# Designing a minibinder against mannose-6-phosphate isomerase

The target, mannose-6-phosphate isomerase from Synechococcales (possibly one domain of it): MALETRQNRPWGWFEILGAADGYLVKRLCIHAGQRISLQRHNHRDEHWLVVAGQGELECDGQVIVAGPGTSLAVPRRAVHRISAGASDLILVEVQLGAPLSETDIERLADDYGRSIP

The starting binder, a 93-residue helical protein: SELGRKFDRVERQLEELREQLRRDAREAETEEAREAFENIERAAARILRLLRKLMRAGKLSEEKLRWAQEGVASVRRRRAEKRKQFAEEARNR

A model of the two together, with the target as the first chain:
Amino acid sequence: MALETRQNRPWGWFEILGAADGYLVKRLCIHAGQRISLQRHNHRDEHWLVVAGQGELECDGQVIVAGPGTSLAVPRRAVHRISAGASDLILVEVQLGAPLSETDIERLADDYGRSIP
Amino acid sequence: SELGRKFDRVERQLEELREQLRRDAREAETEEAREAFENIERAAARILRLLRKLMRAGKLSEEKLRWAQEGVASVRRRRAEKRKQFAEEARNR
Repeated sequence: MALETRQNRPWGWFEILGAADGYLVKRLCIHAGQRISLQRHNHRDEHWLVVAGQGELECDGQVIVAGPGTSLAVPRRAVHRISAGASDLILVEVQLGAPLSETDIERLADDYGRSIP
Repeated sequence: SELGRKFDRVERQLEELREQLRRDAREAETEEAREAFENIERAAARILRLLRKLMRAGKLSEEKLRWAQEGVASVRRRRAEKRKQFAEEARNR
């Protein structure tokens, strides 16, 4: 796969696997004991499918236990978070929307200080 | 029991890693390095809290202990990578 597109984050990394008009596909690794920021987006829906590991998927206050095969749809503006459990969590995320931008993010809570001005 | 002995071993490994990471953060020469080690330490702490919660609830299993050992390996690997990165950056200054 596209190894040189891996982008590191404090919680792990992601790779863009494909993109075209109206959609983008990522693979994410959230390291054991880490979680992404609690966040929402204005211009995209997200669809998650866990492929390895275990953790929790959170959307609009509902938290589900997740393992390989677990999926969840995240409508735009839904507040969401992904948390890895005791091992690395790997998932595929499909983004649907226009425009798709990495700057379309509102962080509501962050373990890594990124949402502080 | 065998499960209990494995839990004790993983717990000790995580506590040792947390102590190492706290020392790494205290000895860090830059704010970037300090934050990196503190971040990894928080991850180790969270893994340990999850394991302790499972143990108290009677829900710990061999499979969950294997996941935790992969987590220990992940923490250890991430620590090593950051130590190498920051040592190289210090040498190049």

The site consists of target loops, chiefly His31 to Arg35, Gly85 to Asp88, and Asp111 with Tyr112. Binder helices 2 and 3 face them. All structures and binding effects here are computed and would need experimental confirmation.

Each trial mutates the template, meaning the best binder so far, and is compared with it.

## Helices 2 and 3 against the loops

Problem 1. True or false: p.Ser74His, in helix 3, would favor binding.

Solution. False; it is predicted to disfavor binding. Ser74 hydrogen-bonds to target Asp88, whereas the histidine variant has no reliable docked position. The ring may be too bulky to replace a small hydroxyl.

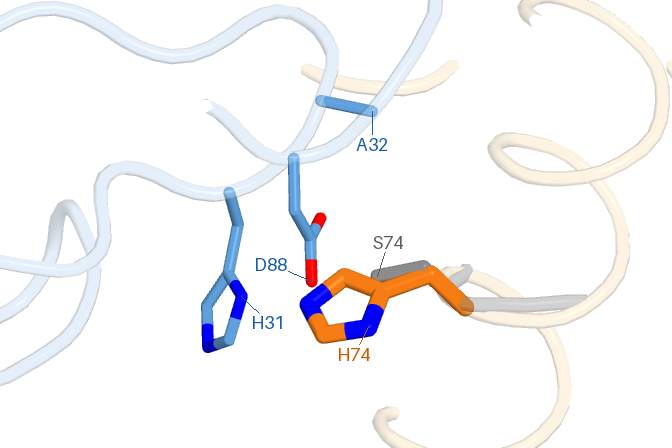
p.Ser74His laid onto the template's pose near target His31, Ala32 and Asp88, with the old side chain gray, the new one orange and target residues blue. Here and below, any dashes link polar atoms that lie close in one sampled model; the description keeps to bonds found in a majority of the models.

Problem 2. Imagine a binder differing only by p.Ala43Gly, in helix 2. How would its affinity compare?

Solution. Predicted affinity is much higher, and this becomes the template. Ala43 rests against target Gly33 and Gln34; glycine only grazes these and Ala32. Binder Arg78 also trades its hydrogen bond to the target's Ala32 backbone for one to His31. Removing the methyl probably lets the helix settle against the loop.

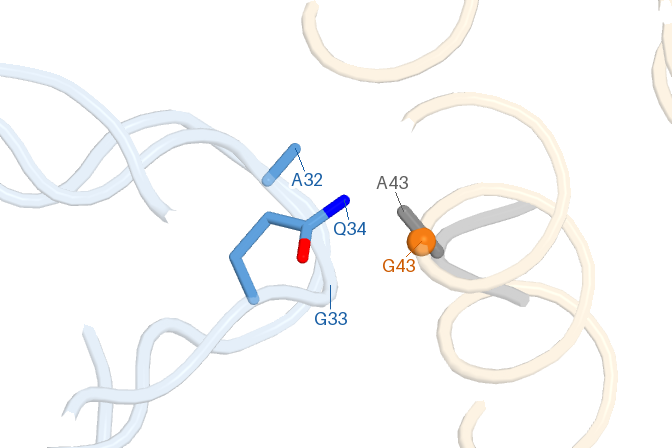
p.Ala43Gly beside target Ala32, Gly33 and Gln34.

Problem 3. Statement: p.Gln20Glu + p.Arg26Glu + p.Leu50Met would impair recognition. True?

Solution. Not true; modelled recognition improves, and all three are carried forward. Positions 20 and 26, in helix 1, make no lasting target contact before or after. In helix 2, Met50 lies against target Gly85 as leucine did. A more flexible side chain or more negative charge might help, but their effects cannot be separated.

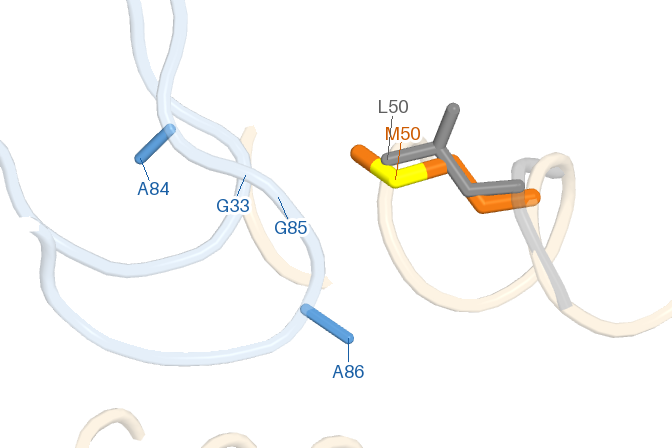
p.Leu50Met near target Gly33, Ala84, Gly85 and Ala86.

Problem 4. Is p.Asn39Leu, in helix 2, harmful or helpful?

Solution. Very harmful, by prediction. Leucine keeps asparagine's backbone hydrogen bond to target Gln34 and its packing on Tyr112, and even reaches Pro10. These contacts leave the loss unexplained, though the spot may prefer a polar amide.

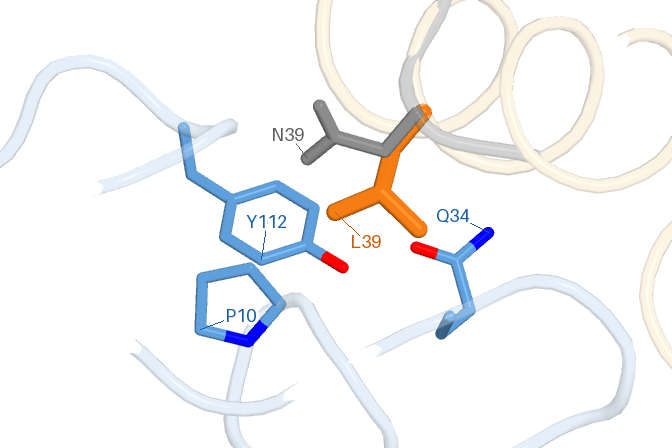
p.Asn39Leu with target Pro10, Gln34 and Tyr112.

Problem 5. True or false: p.Gly43Phe + p.Trp67Gln + p.Arg78Thr would favor binding.

Solution. False; computed binding is far weaker, with no dependable pose. The template has Gly43 skimming the target's Ala32 to Gln34 loop, while Trp67 and Arg78, in helix 3, lean on target Gln54 and His31. Phenylalanine could crowd the loop and the shorter replacements could lose packing, but none can be blamed alone.

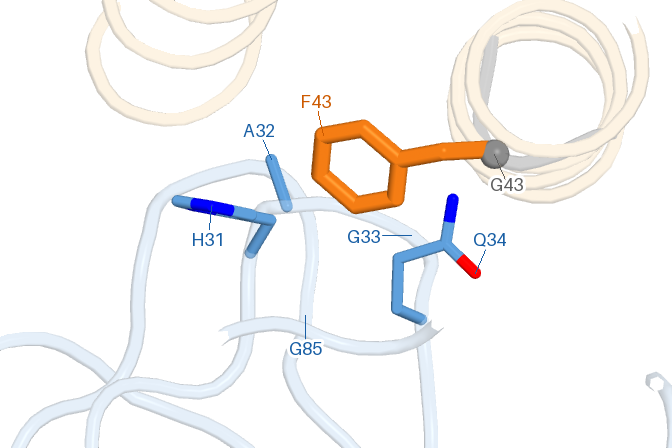
p.Gly43Phe laid onto the template's pose, with target His31, Ala32, Gly33, Gln34 and Gly85.

Problem 6. How would affinity compare with p.Arg77His, in helix 3?

Solution. Expected affinity is roughly unchanged, so the template stays. Arg77 only brushes target Asp88, and histidine makes no persistent contact. Little seems to be lost.

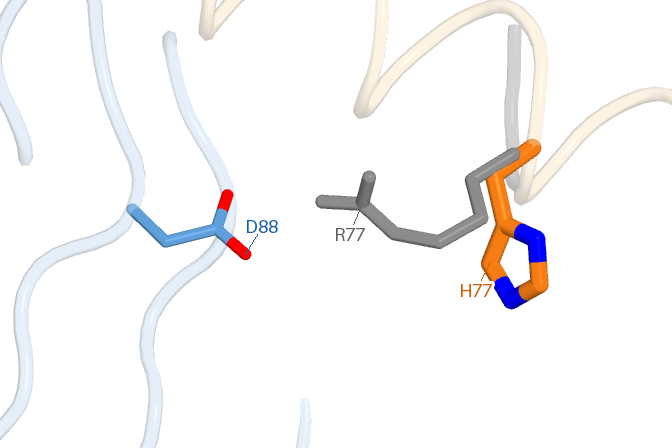
p.Arg77His near target Asp88.

Problem 7. Statement: p.Gly43Ser would impair recognition. True?

Solution. True, and severely so in the prediction. Where glycine hardly touched, serine hydrogen-bonds to target Gln34 and the Ala32 backbone, and binder Asn39 gains a hydrogen bond to the target's Pro10 backbone. These bonds apparently cannot repay the cost of fitting a side chain here.

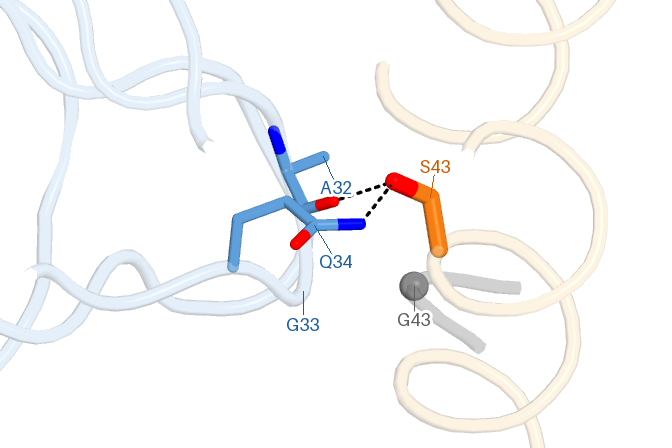
p.Gly43Ser beside target Ala32, Gly33 and Gln34.

## Helix 3 and its surroundings

Problem 8. Is p.Asp24Leu + p.Trp67Glu + p.Ala68Leu harmful or helpful?

Solution. Neither, by prediction, and none is kept. Position 24, in helix 1, stays clear of the target. Glu67 retains tryptophan's contact with target Gln54 and adds Ala86. Leu68 packs against Ala86, which alanine only grazed, and binder Met50 now reaches it too. Gains and losses may cancel.

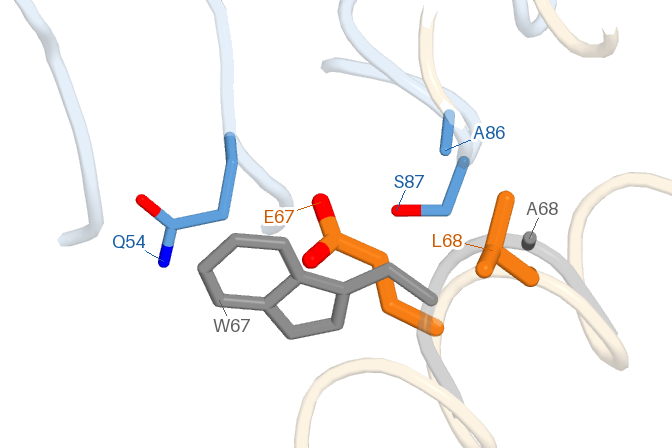
p.Trp67Glu + p.Ala68Leu with target Gln54, Ala86 and Ser87.

Problem 9. True or false: p.Arg83Lys, in helix 3, would favor binding.

Solution. False; modelled binding is essentially unaffected. Neither residue holds a target contact, and the positive charge is preserved.

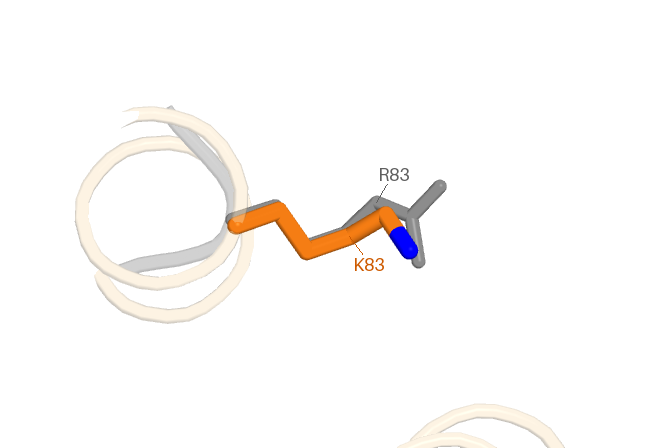
p.Arg83Lys, with no target residue close enough to draw.

Problem 10. Imagine the template with only p.Arg78Leu. How would its affinity compare?

Solution. Predicted affinity is much lower. Both residues pack against target His31, so packing alone does not account for it. Arginine's reach and polar tip, seen hydrogen-bonding to this loop in earlier designs, may be what matters.

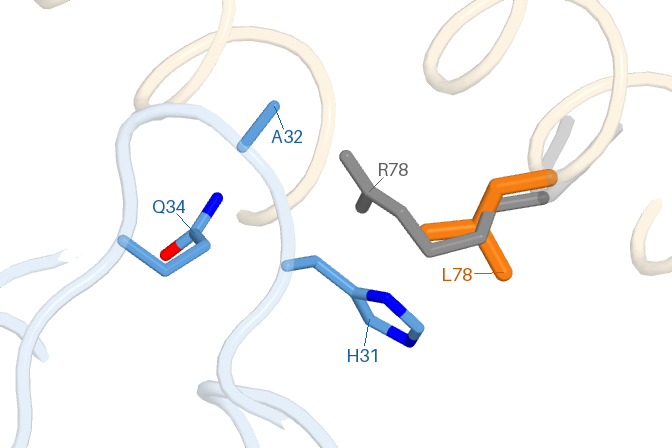
p.Arg78Leu with target His31, Ala32 and Gln34.

## The middle of helix 2

Problem 11. Statement: p.Gly43Ala would impair recognition. True?

Solution. True; computed recognition falls sharply. The restored methyl presses on target Gly33 and Gln34, and binder Asn39 loses its backbone hydrogen bond to Gln34. This mirrors trial 2 and suggests that even a methyl props the helix away.

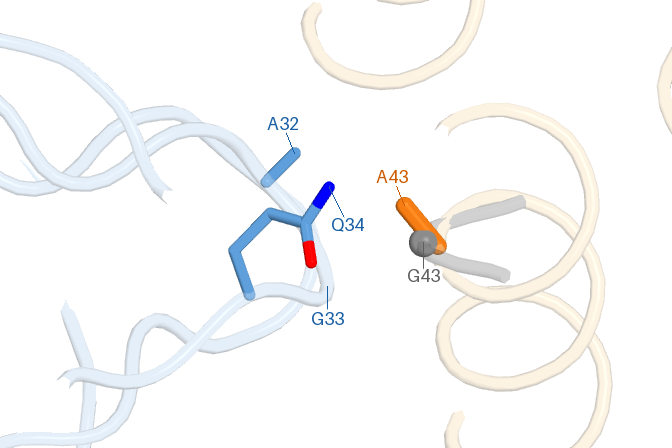
p.Gly43Ala beside target Ala32, Gly33 and Gln34.

Problem 12. Is p.Gly43Met harmful or helpful?

Solution. It is predicted to be very harmful. Glycine's light touch on the loop gives way to a complex with no trustworthy pose. Methionine is flexible, but presumably still needs room that is not there.

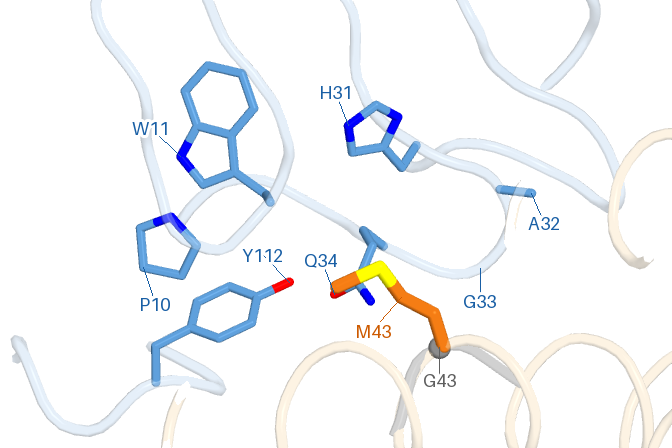
p.Gly43Met laid onto the template's pose, with target Pro10, Trp11, His31 to Gln34 and Tyr112.

## Helix 3 beside target Ala86 and Ser87

Problem 13. True or false: p.Glu70Asn would favor binding.

Solution. False; expected binding is weaker. Both residues merely brush target Ser87, so contacts offer no explanation. Asparagine's poorer fit to helices, or the lost charge, may contribute.

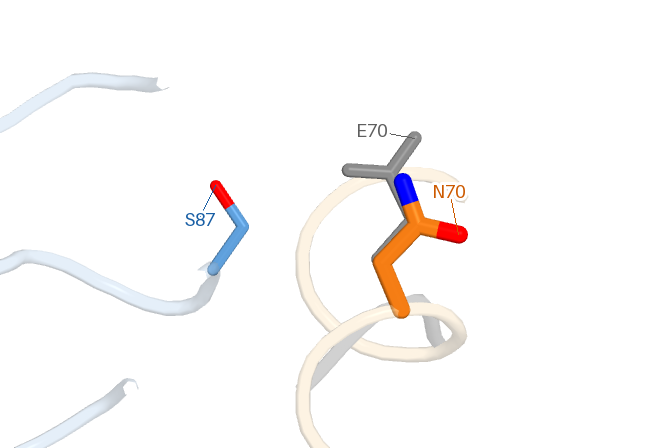
p.Glu70Asn near target Ser87.

Problem 14. How would affinity compare with p.Ala68Tyr?

Solution. Predicted affinity is higher, and this becomes the template. Tyrosine packs against target Ala86, which alanine scarcely reached, and binder Ile47 gains contact with target Gly33. The broad ring probably covers the loop better. Leucine also reached Ala86 in trial 8 without net benefit, but other mutations accompanied it.

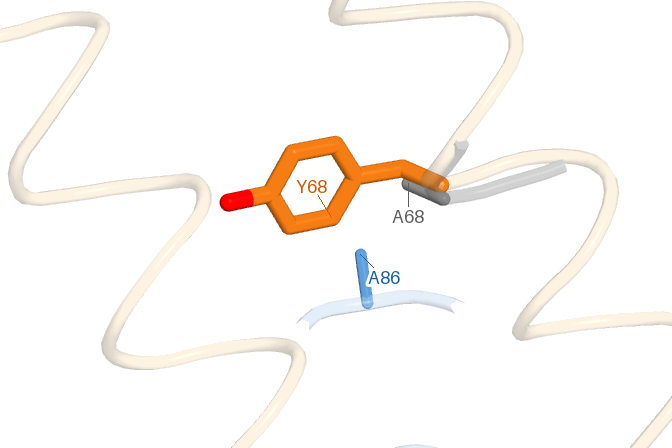
p.Ala68Tyr beside target Ala86.

## Charged and hydrophobic positions along the interface

Problem 15. Statement: p.Arg46Glu, in helix 2, would impair recognition. True?

Solution. True, according to the prediction. Arg46 forms a salt bridge with target Asp111 and both packs on Gly33 and hydrogen-bonds to its backbone, despite the like charge of nearby target Arg35. Glutamate keeps only the packing, and binder Arg42 loses its hydrogen bond to the Asp111 backbone. Pairing with Asp111 seems to outweigh repulsion from Arg35.

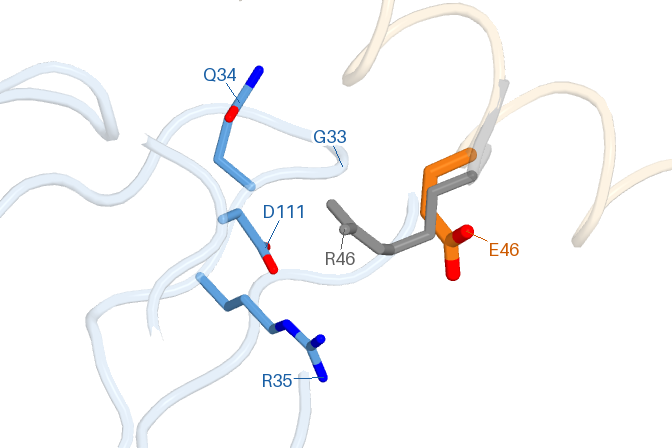
p.Arg46Glu with target Gly33, Gln34, Arg35 and Asp111.

Problem 16. Is p.Ile47Gly, in helix 2, harmful or helpful?

Solution. Harmful, as modelled. Isoleucine nestles against target Ala32, Gly33 and Ala86; glycine just grazes Gly85, and the binder shifts. Binder Gly43 gains a backbone hydrogen bond with Ala86, and Arg46 meets target Ser83 and Gly85. However, binder Asn39 lets go of Gln34 and Tyr112, and Arg42 loses its bond to Asp111. Isoleucine's bulk likely holds the helix in register.

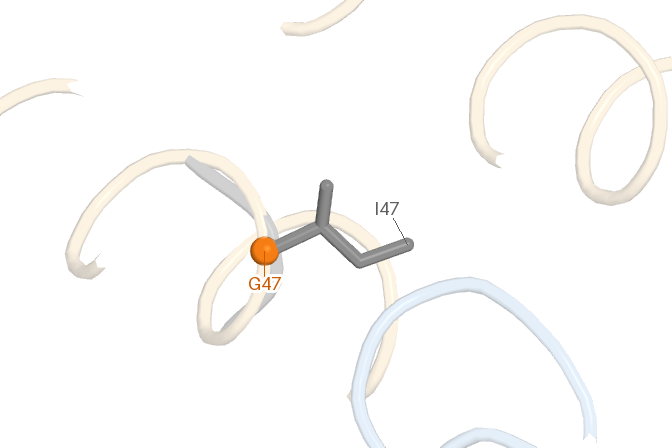
p.Ile47Gly with the old binder laid onto the new pose and no target residue close enough to draw.

Problem 17. True or false: p.Arg77Asn would favor binding.

Solution. False; predicted binding is about the same, and the template stays. In this template Arg77 forms a salt bridge with target Asp88, while asparagine makes no lasting contact. Together with trial 6, this suggests the pairing contributes little.

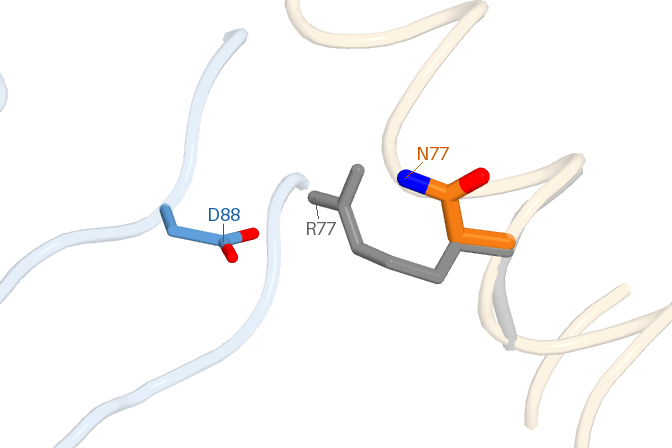
p.Arg77Asn near target Asp88.

## What this target wants from a binder

The best design comes from trial 14 and carries p.Gln20Glu + p.Arg26Glu + p.Ala43Gly + p.Leu50Met + p.Ala68Tyr: SELGRKFDRVERQLEELREELRRDAEEAETEEAREAFENIERGAARILRMLRKLMRAGKLSEEKLRWYQEGVASVRRRRAEKRKQFAEEARNR

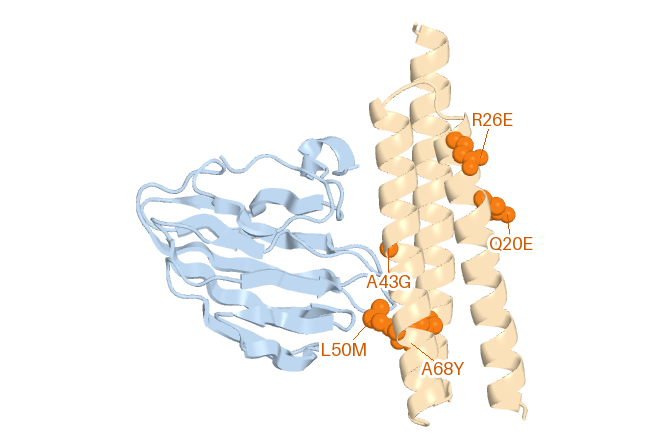
The whole final complex, target pale blue and binder pale orange, with side chains that differ from the start as orange spheres.

Its interface is confidently modelled, and it is predicted to bind far better than the starting binder.

On binder helix 2, the predictions favor glycine at 43, facing the target's Ala32 to Gln34 loop, with hydrophobic Ile47 bridging to target Ala86. They favor polar Asn39 by target Gln34 and Tyr112, and positive Arg46 toward Asp111. Binder Arg42 and Met50 also make contact, though neither is tested alone.

On helix 3, they favor Tyr68 over target Ala86, small Ser74 bonding to Asp88, and long, polar Arg78 against His31. Binder Gly71, untested, shares a backbone hydrogen bond with Ala86. Positions 77 and 83 tolerate the substitutions tried, and Trp67 may be replaceable.

Above all, the predictions argue against adding a side chain at 43, even one that makes hydrogen bonds. They also disfavor leucine at 39 or 78, charge reversal at 46, stripping the side chain from 47, asparagine at 70 and histidine at 74.